Mutating a minibinder against an Undibacterium cupin domain

A lysine stands out on this target, offering a positive charge next to a glutamate and a stretch of largely hydrophobic strand surface. The target is a cupin domain-containing protein from Undibacterium, possibly one domain of it, and the binder is a 78-residue helical miniprotein. Nothing here has been measured: all structures and changes in binding come from computation.

Target: MAIPYLQSGQVCSVLPADVATDTLQSLALFKDPHLEVIRMVLPAGKTIPPHHVNGPITIHCLAGEVAVKSEQQTYSLDAGDLQYFAGGVEHQLEAMQASVLLVSIVLIPSSAS

Starting binder: SEELMKELFEKLKEKAKDDPEAQEELRKAEEIFKEFVKEGKSVEDFLVYILTALANGYFPALREYEQEFFALWNEEMQ

In the starting model, binder helix 3 runs along target K46 to N54, with binder N56 hydrogen bonding to N54. Binder R63, in a loop, and E66, on helix 4, lie near the lysine, target K31. Further along helix 4, binder Q67, F70, W73, N74 and M77 cover the target's strands and adjoining loops. Every mutation is in the binder, and each trial is built on and compared with the best design so far.

1. F70V is predicted to be deleterious. On helix 4, the phenylalanine lies across target S26, L27, A28 and I38, whereas valine reaches only L27. Binder W73 also loses target M40. A short, branched side chain probably covers too little of this patch.

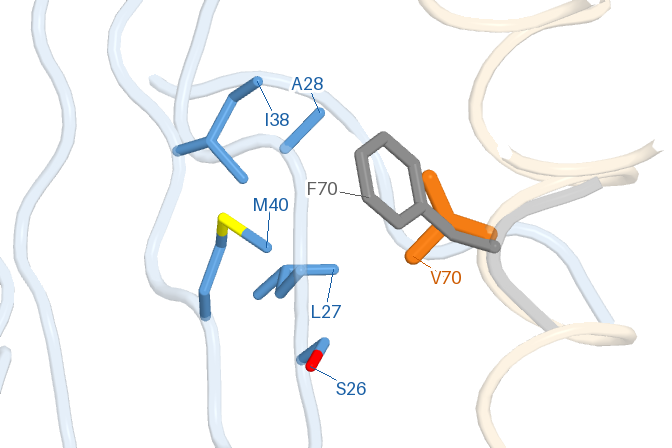
F70V beside target S26, L27, A28, I38 and M40, with the old side chain in gray, the new one in orange and target residues in blue. Throughout, dashed lines are the polar contacts of just the one model drawn; only those that persist from model to model count as bonds in the text.

2. T52Y+Q67L+M77W sharply reduces predicted binding, and no reliable complex emerges. Binder T52 on helix 3 had only grazed target H51 to V53, Q67 had hydrogen bonded to the backbone of target I3 and A28, and M77 had rested against target P43 and K46. Leucine cannot make those side-chain hydrogen bonds and the two aromatics add bulk, but their effects cannot be separated.

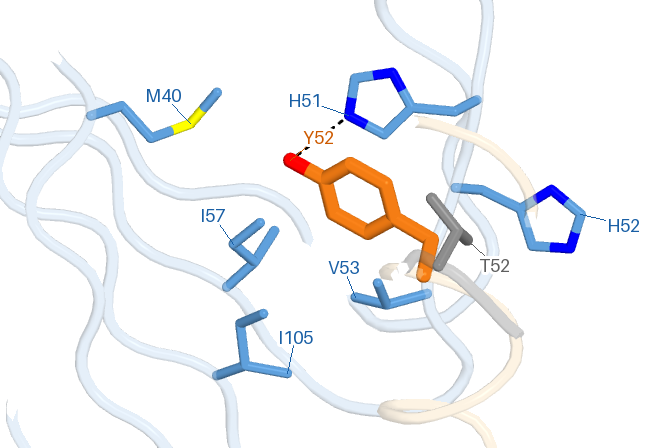
T52Y among target M40, H51, H52, V53, I57 and I105.

3. A55G+E66H+W73L is predicted to bind much worse, again without a dependable placement. The mutations remove binder E66's salt bridge to target K31 and shrink W73, which covered target M40, K46 and I48. Glycine may also loosen helix 3. Any of these could contribute.

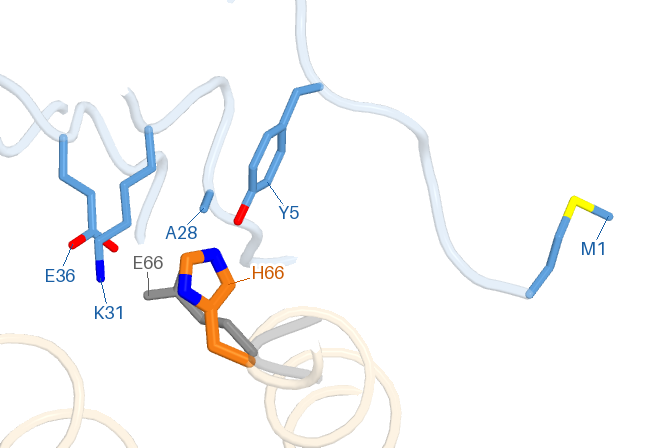
E66H with target M1, Y5, A28, K31 and E36.

4. M77Q is predicted to be neutral. Near the end of helix 4, glutamine keeps methionine's contact with target K46 and gives up the one with P43. This edge position seems to tolerate a polar side chain of similar length. With no clear gain, M77 stays.

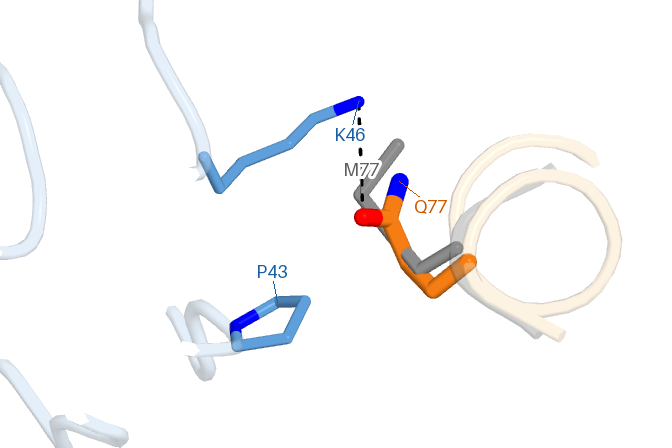
M77Q next to target P43 and K46.

5. R63D+E68D improves predicted binding. In the binder's loop, R63 had held a positive charge against target K31, and aspartate turns that repulsion into a salt bridge. Binder F70 also picks up target M40. Position 68 has no lasting target contact with either acid, so the charge reversal is the likelier cause, though it is not tested alone here. Both mutations are carried forward.

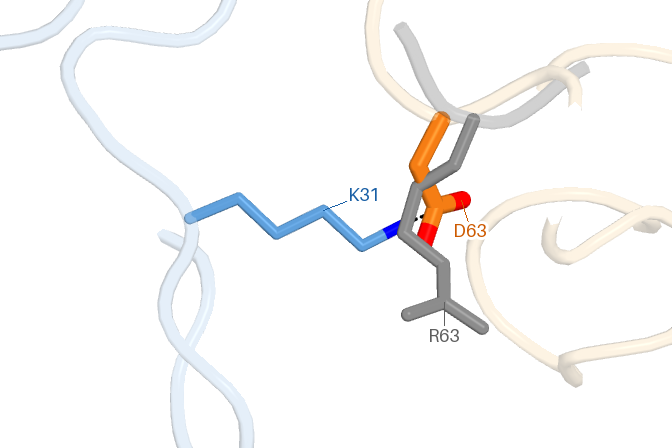
R63D and target K31.

6. With T52V, computed binding goes up. Threonine sat loosely beside target H51, H52 and V53, while valine settles against H51. Exchanging a hydroxyl for a methyl keeps the shape and plausibly gives the histidine ring a better nonpolar partner. V52 joins the best design so far.

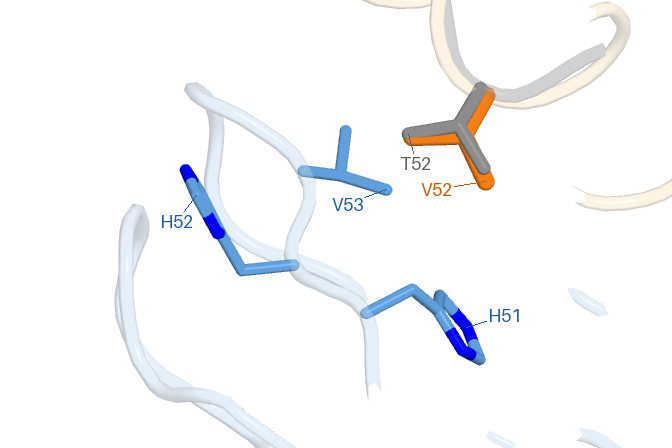
T52V beside target H51, H52 and V53.

7. D63N+N74G is predicted to bind worse. Binder N63 still hydrogen bonds to target K31 but has no charge to pair with it. On helix 4, glycine abandons N74's contacts with target Q25 and S26, including a hydrogen bond to the S26 backbone. Binder E66 gains a salt bridge to K31 and W73 gains contacts, apparently without making up for the losses.

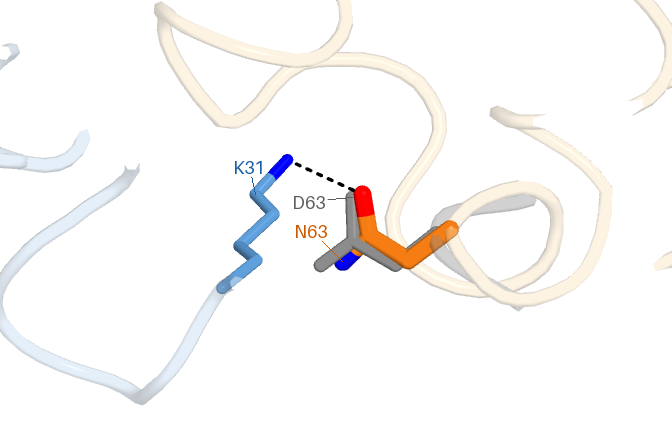
D63N and target K31.

8. Computed binding goes down with Y58E+W73F. Binder W73 had covered target M40 and I48 and hydrogen bonded to S26; phenylalanine, smaller and lacking the ring NH, holds no steady contact. Binder F70 loses M40 too. The loop residue Y58 had only brushed target N54, which makes the tryptophan the more obvious suspect, without isolating it.

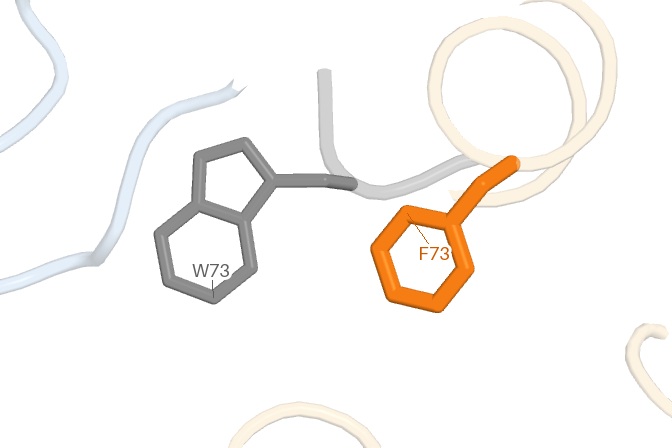
W73F, with the old binder laid onto the new pose and no target residue near enough to draw.

9. E44L is predicted to be strongly deleterious. The glutamate on helix 3 had only slight contact with target K46. Leucine has no stable target contact, and the binder takes a different pose. An acid near that lysine may help set the orientation, but so light a contact does not explain the size of the drop.

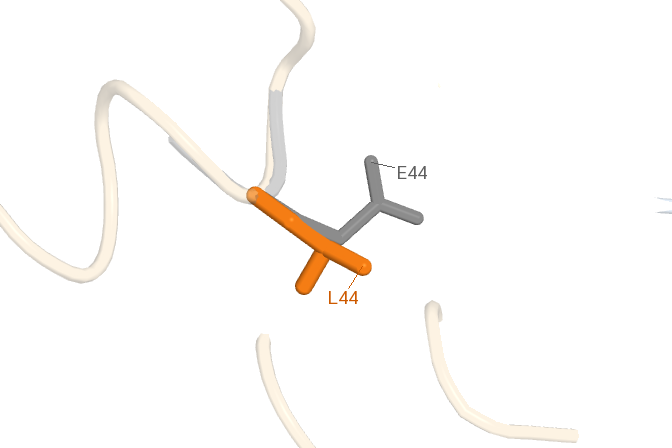
E44L, with the old binder superposed on the new pose and no target residue close enough to show.

10. For N56H+E66N+F70Q, predicted binding is greatly reduced and the pose is uncertain. Binder N56 had hydrogen bonded to the backbone of target H52 and N54, a fit that histidine may not reproduce. Binder E66, which had bonded to target Y5, loses its charge, and a polar amide replaces F70 over a mostly nonpolar patch. The damage cannot be assigned to one site.

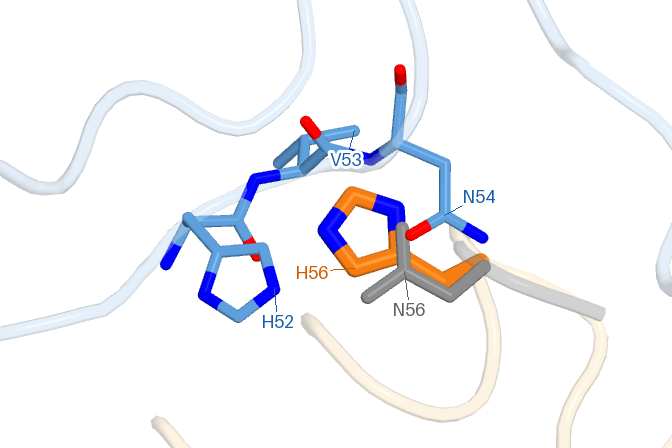
N56H near target H52, V53 and N54, with the variant laid onto the earlier design's pose.

11. N56Y+F70W+N74Q is predicted to bind far worse, with no trustworthy arrangement of the two chains. All three side chains grow at positions already in close contact with the target. Binder N56 and N74 both bond to target backbone, so the extra length might spoil their geometry, although there are no reliable new contacts to check this against.

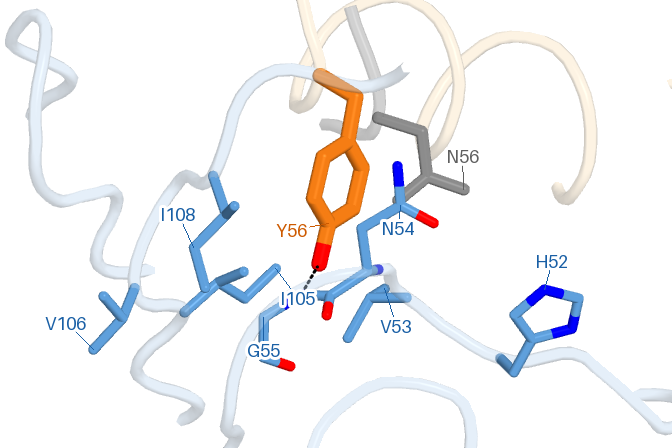
N56Y with target H52, V53, N54, G55, I105, V106 and I108.

12. N74S lowers computed binding. Like asparagine, serine touches target Q25 and S26 and bonds to the S26 backbone. Elsewhere, binder F70 loses target M40, E66 trades its hydrogen bond to target Y5 for a salt bridge to K31, and W73 and M77 gain contacts. The shorter side chain may shift helix 4, but the local contacts offer no explanation.

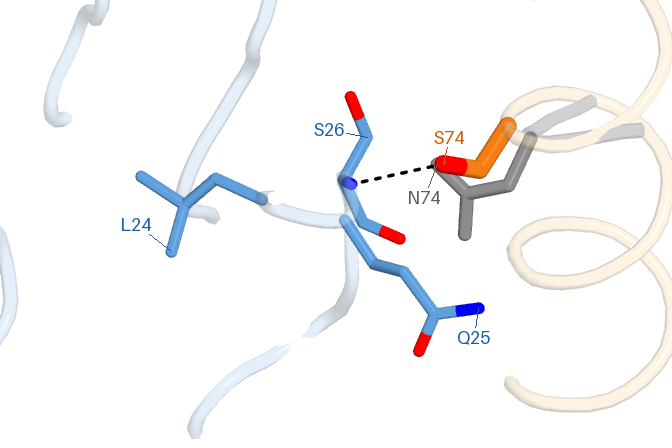
N74S beside target L24, Q25 and S26.

13. F70L+N74D is predicted to be deleterious. Leucine keeps most of the phenylalanine's patch but misses target M40. Aspartate keeps the asparagine's contacts and adds a hydrogen bond to target S26. Farther away, binder N56 loses hydrogen bonds to target H52 and N54, so a local gain may come at a cost across the interface.

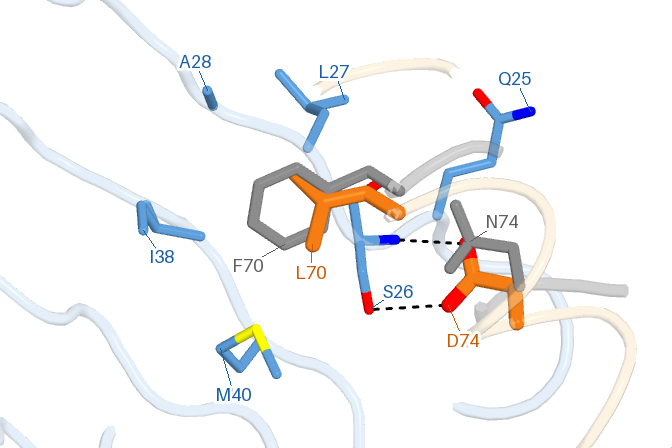
F70L+N74D with target Q25, S26, L27, A28, I38 and M40.

14. With G57M+Y58G, computed binding falls steeply. In the loop after helix 3, binder G57 had made a backbone hydrogen bond to target S110. The binder now sits differently, with M57 against target K46 and G58 making no steady contact. Glycine permits backbone angles that other residues resist, so moving it may reshape the loop.

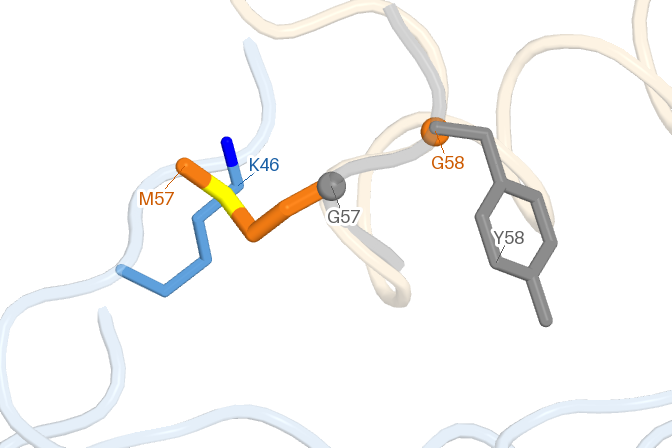
G57M+Y58G and target K46, with the old binder laid onto the new pose.

15. V48Q+G57H+N74T is predicted to bind much worse. Binder V48 on helix 3 had leaned on target I48 and P49; glutamine keeps P49 and bonds to its backbone but leaves I48. Binder H57 exchanges the bond to target S110 for contact with L107 and P109, and T74 only skims target Q25 and S26. The new contacts seem to be poor replacements for the old ones.

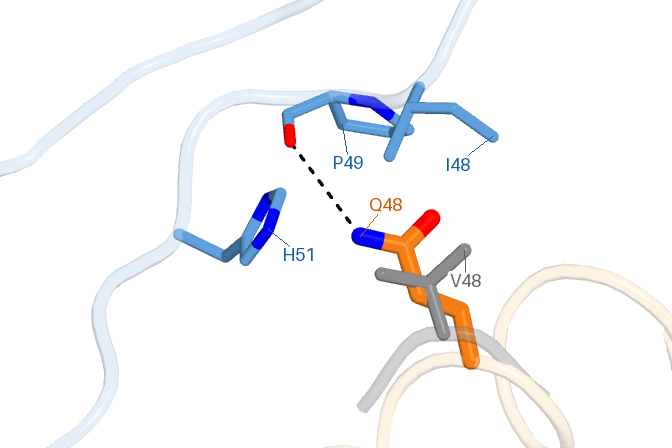
V48Q beside target I48, P49 and H51.

16. E3K+A55S+Q67N is predicted to be beneficial. Binder A55 on helix 3 had sat loosely near target E36, and serine's hydroxyl now hydrogen bonds to it. Binder N67 keeps the backbone bonds to target I3 and A28 while letting go of A2 and Y5, and binder E66 switches from Y5 to a salt bridge with K31. Binder K3 on helix 1 has no steady target contact. The serine is an appealing explanation, but none of the three is isolated, and all are kept.

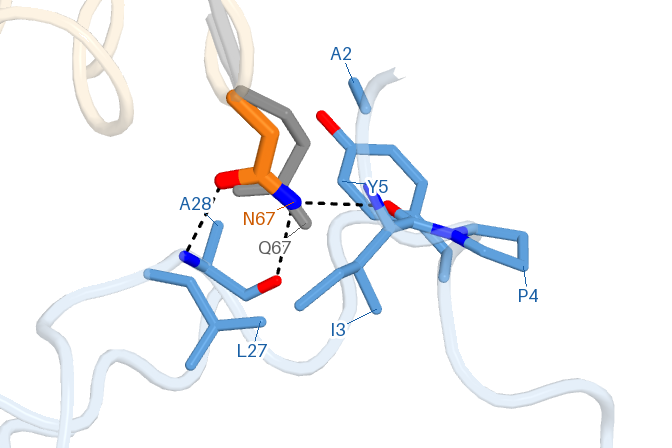
Q67N with target A2, I3, P4, Y5, L27 and A28.

17. D63R causes a large drop in predicted binding. The aspartate had formed a salt bridge with target K31 and a backbone hydrogen bond with target Y5. Arginine holds neither, and binder W73 loses target K46. This single mutation supports the reading of trial 5: an acid suits the position facing K31, and a positive charge does not.

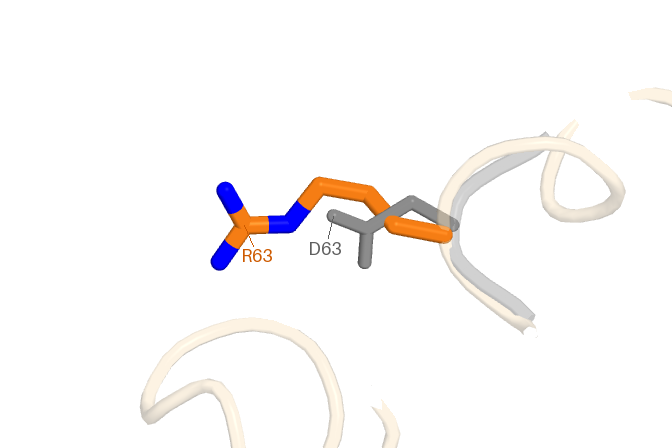
D63R, with the old binder overlaid on the new pose and no target residue within drawing range.

18. E64P+F70L leaves predicted binding about unchanged. Binder L70 retains only target L27 and A28 from the phenylalanine's patch, while P64 in the loop grazes target Y5 and binder N67 gains L27. Proline might compensate by stiffening the loop, or leucine may simply be adequate in this background. Neither mutation is adopted.

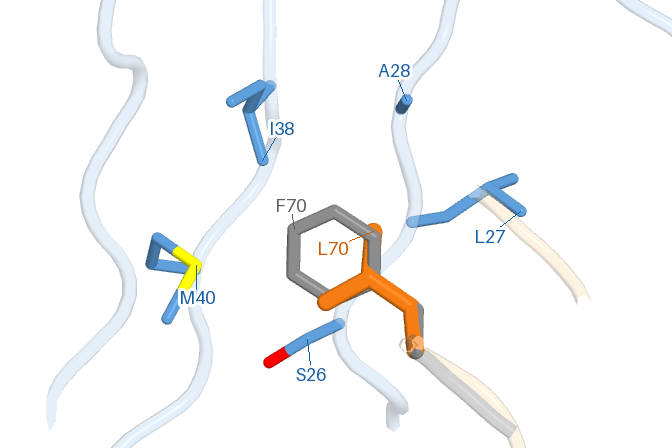
F70L beside target S26, L27, A28, I38 and M40.

19. I50L+L54M+Y58E is predicted to be strongly deleterious. The binder changes pose, and position 54 on helix 3 loses its backbone hydrogen bond to target K31. None of the new side chains holds a target contact. Since binder I50 had none either, altered packing within the binder is possible, but the contacts do not settle the cause.

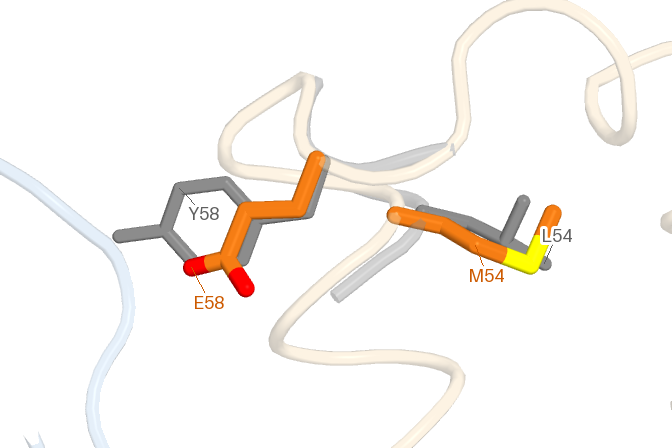
L54M+Y58E, with the old binder laid onto the new pose and no target residue near enough to draw.

The best design overall comes from trial 16 and carries E3K+T52V+A55S+R63D+Q67N+E68D. It is predicted to bind far better than the start, with a confidently modelled interface.

Final binder: SEKLMKELFEKLKEKAKDDPEAQEELRKAEEIFKEFVKEGKSVEDFLVYILVALSNGYFPALDEYENDFFALWNEEMQ

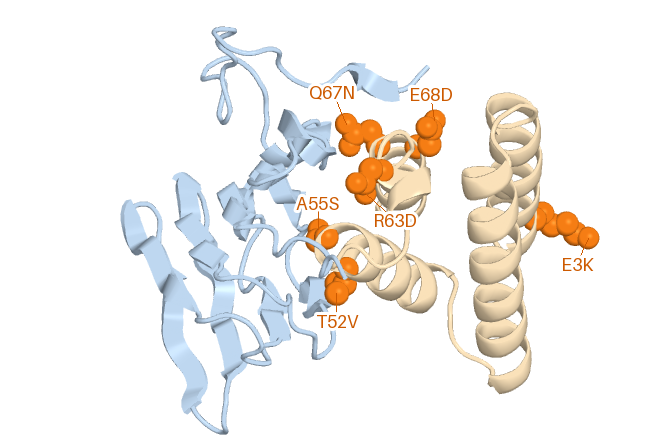
The final complex, with the target in pale blue, the binder in pale orange and side chains that differ from the start as orange spheres.

So what does this target want? The predictions most clearly favor an acid at binder position 63 facing target K31, with E66 alongside. They also favor a small nonpolar residue at 52 against target H51, and retaining E44 near target K46. Binder S55 supplies a hydroxyl to target E36, though its benefit is seen only in combination.

The modelled hydrophobic contact rests on binder F70 and W73 over target L27, A28, I38, M40 and I48, with V48 against target P49. Valine falls short at 70, although leucine is tolerated alongside P64. Short amides at binder 56, 67 and 74 hydrogen bond to exposed target backbone, and at 74 even a serine making the same contacts is predicted to do worse. Position 77 is more forgiving and accepts glutamine.

The predictions argue against a positive charge at 63 and against leucine at 44. Variants that shrink W73, enlarge N56 or replace G57 also fare poorly in the models, but each carries other mutations, so those cautions are less certain.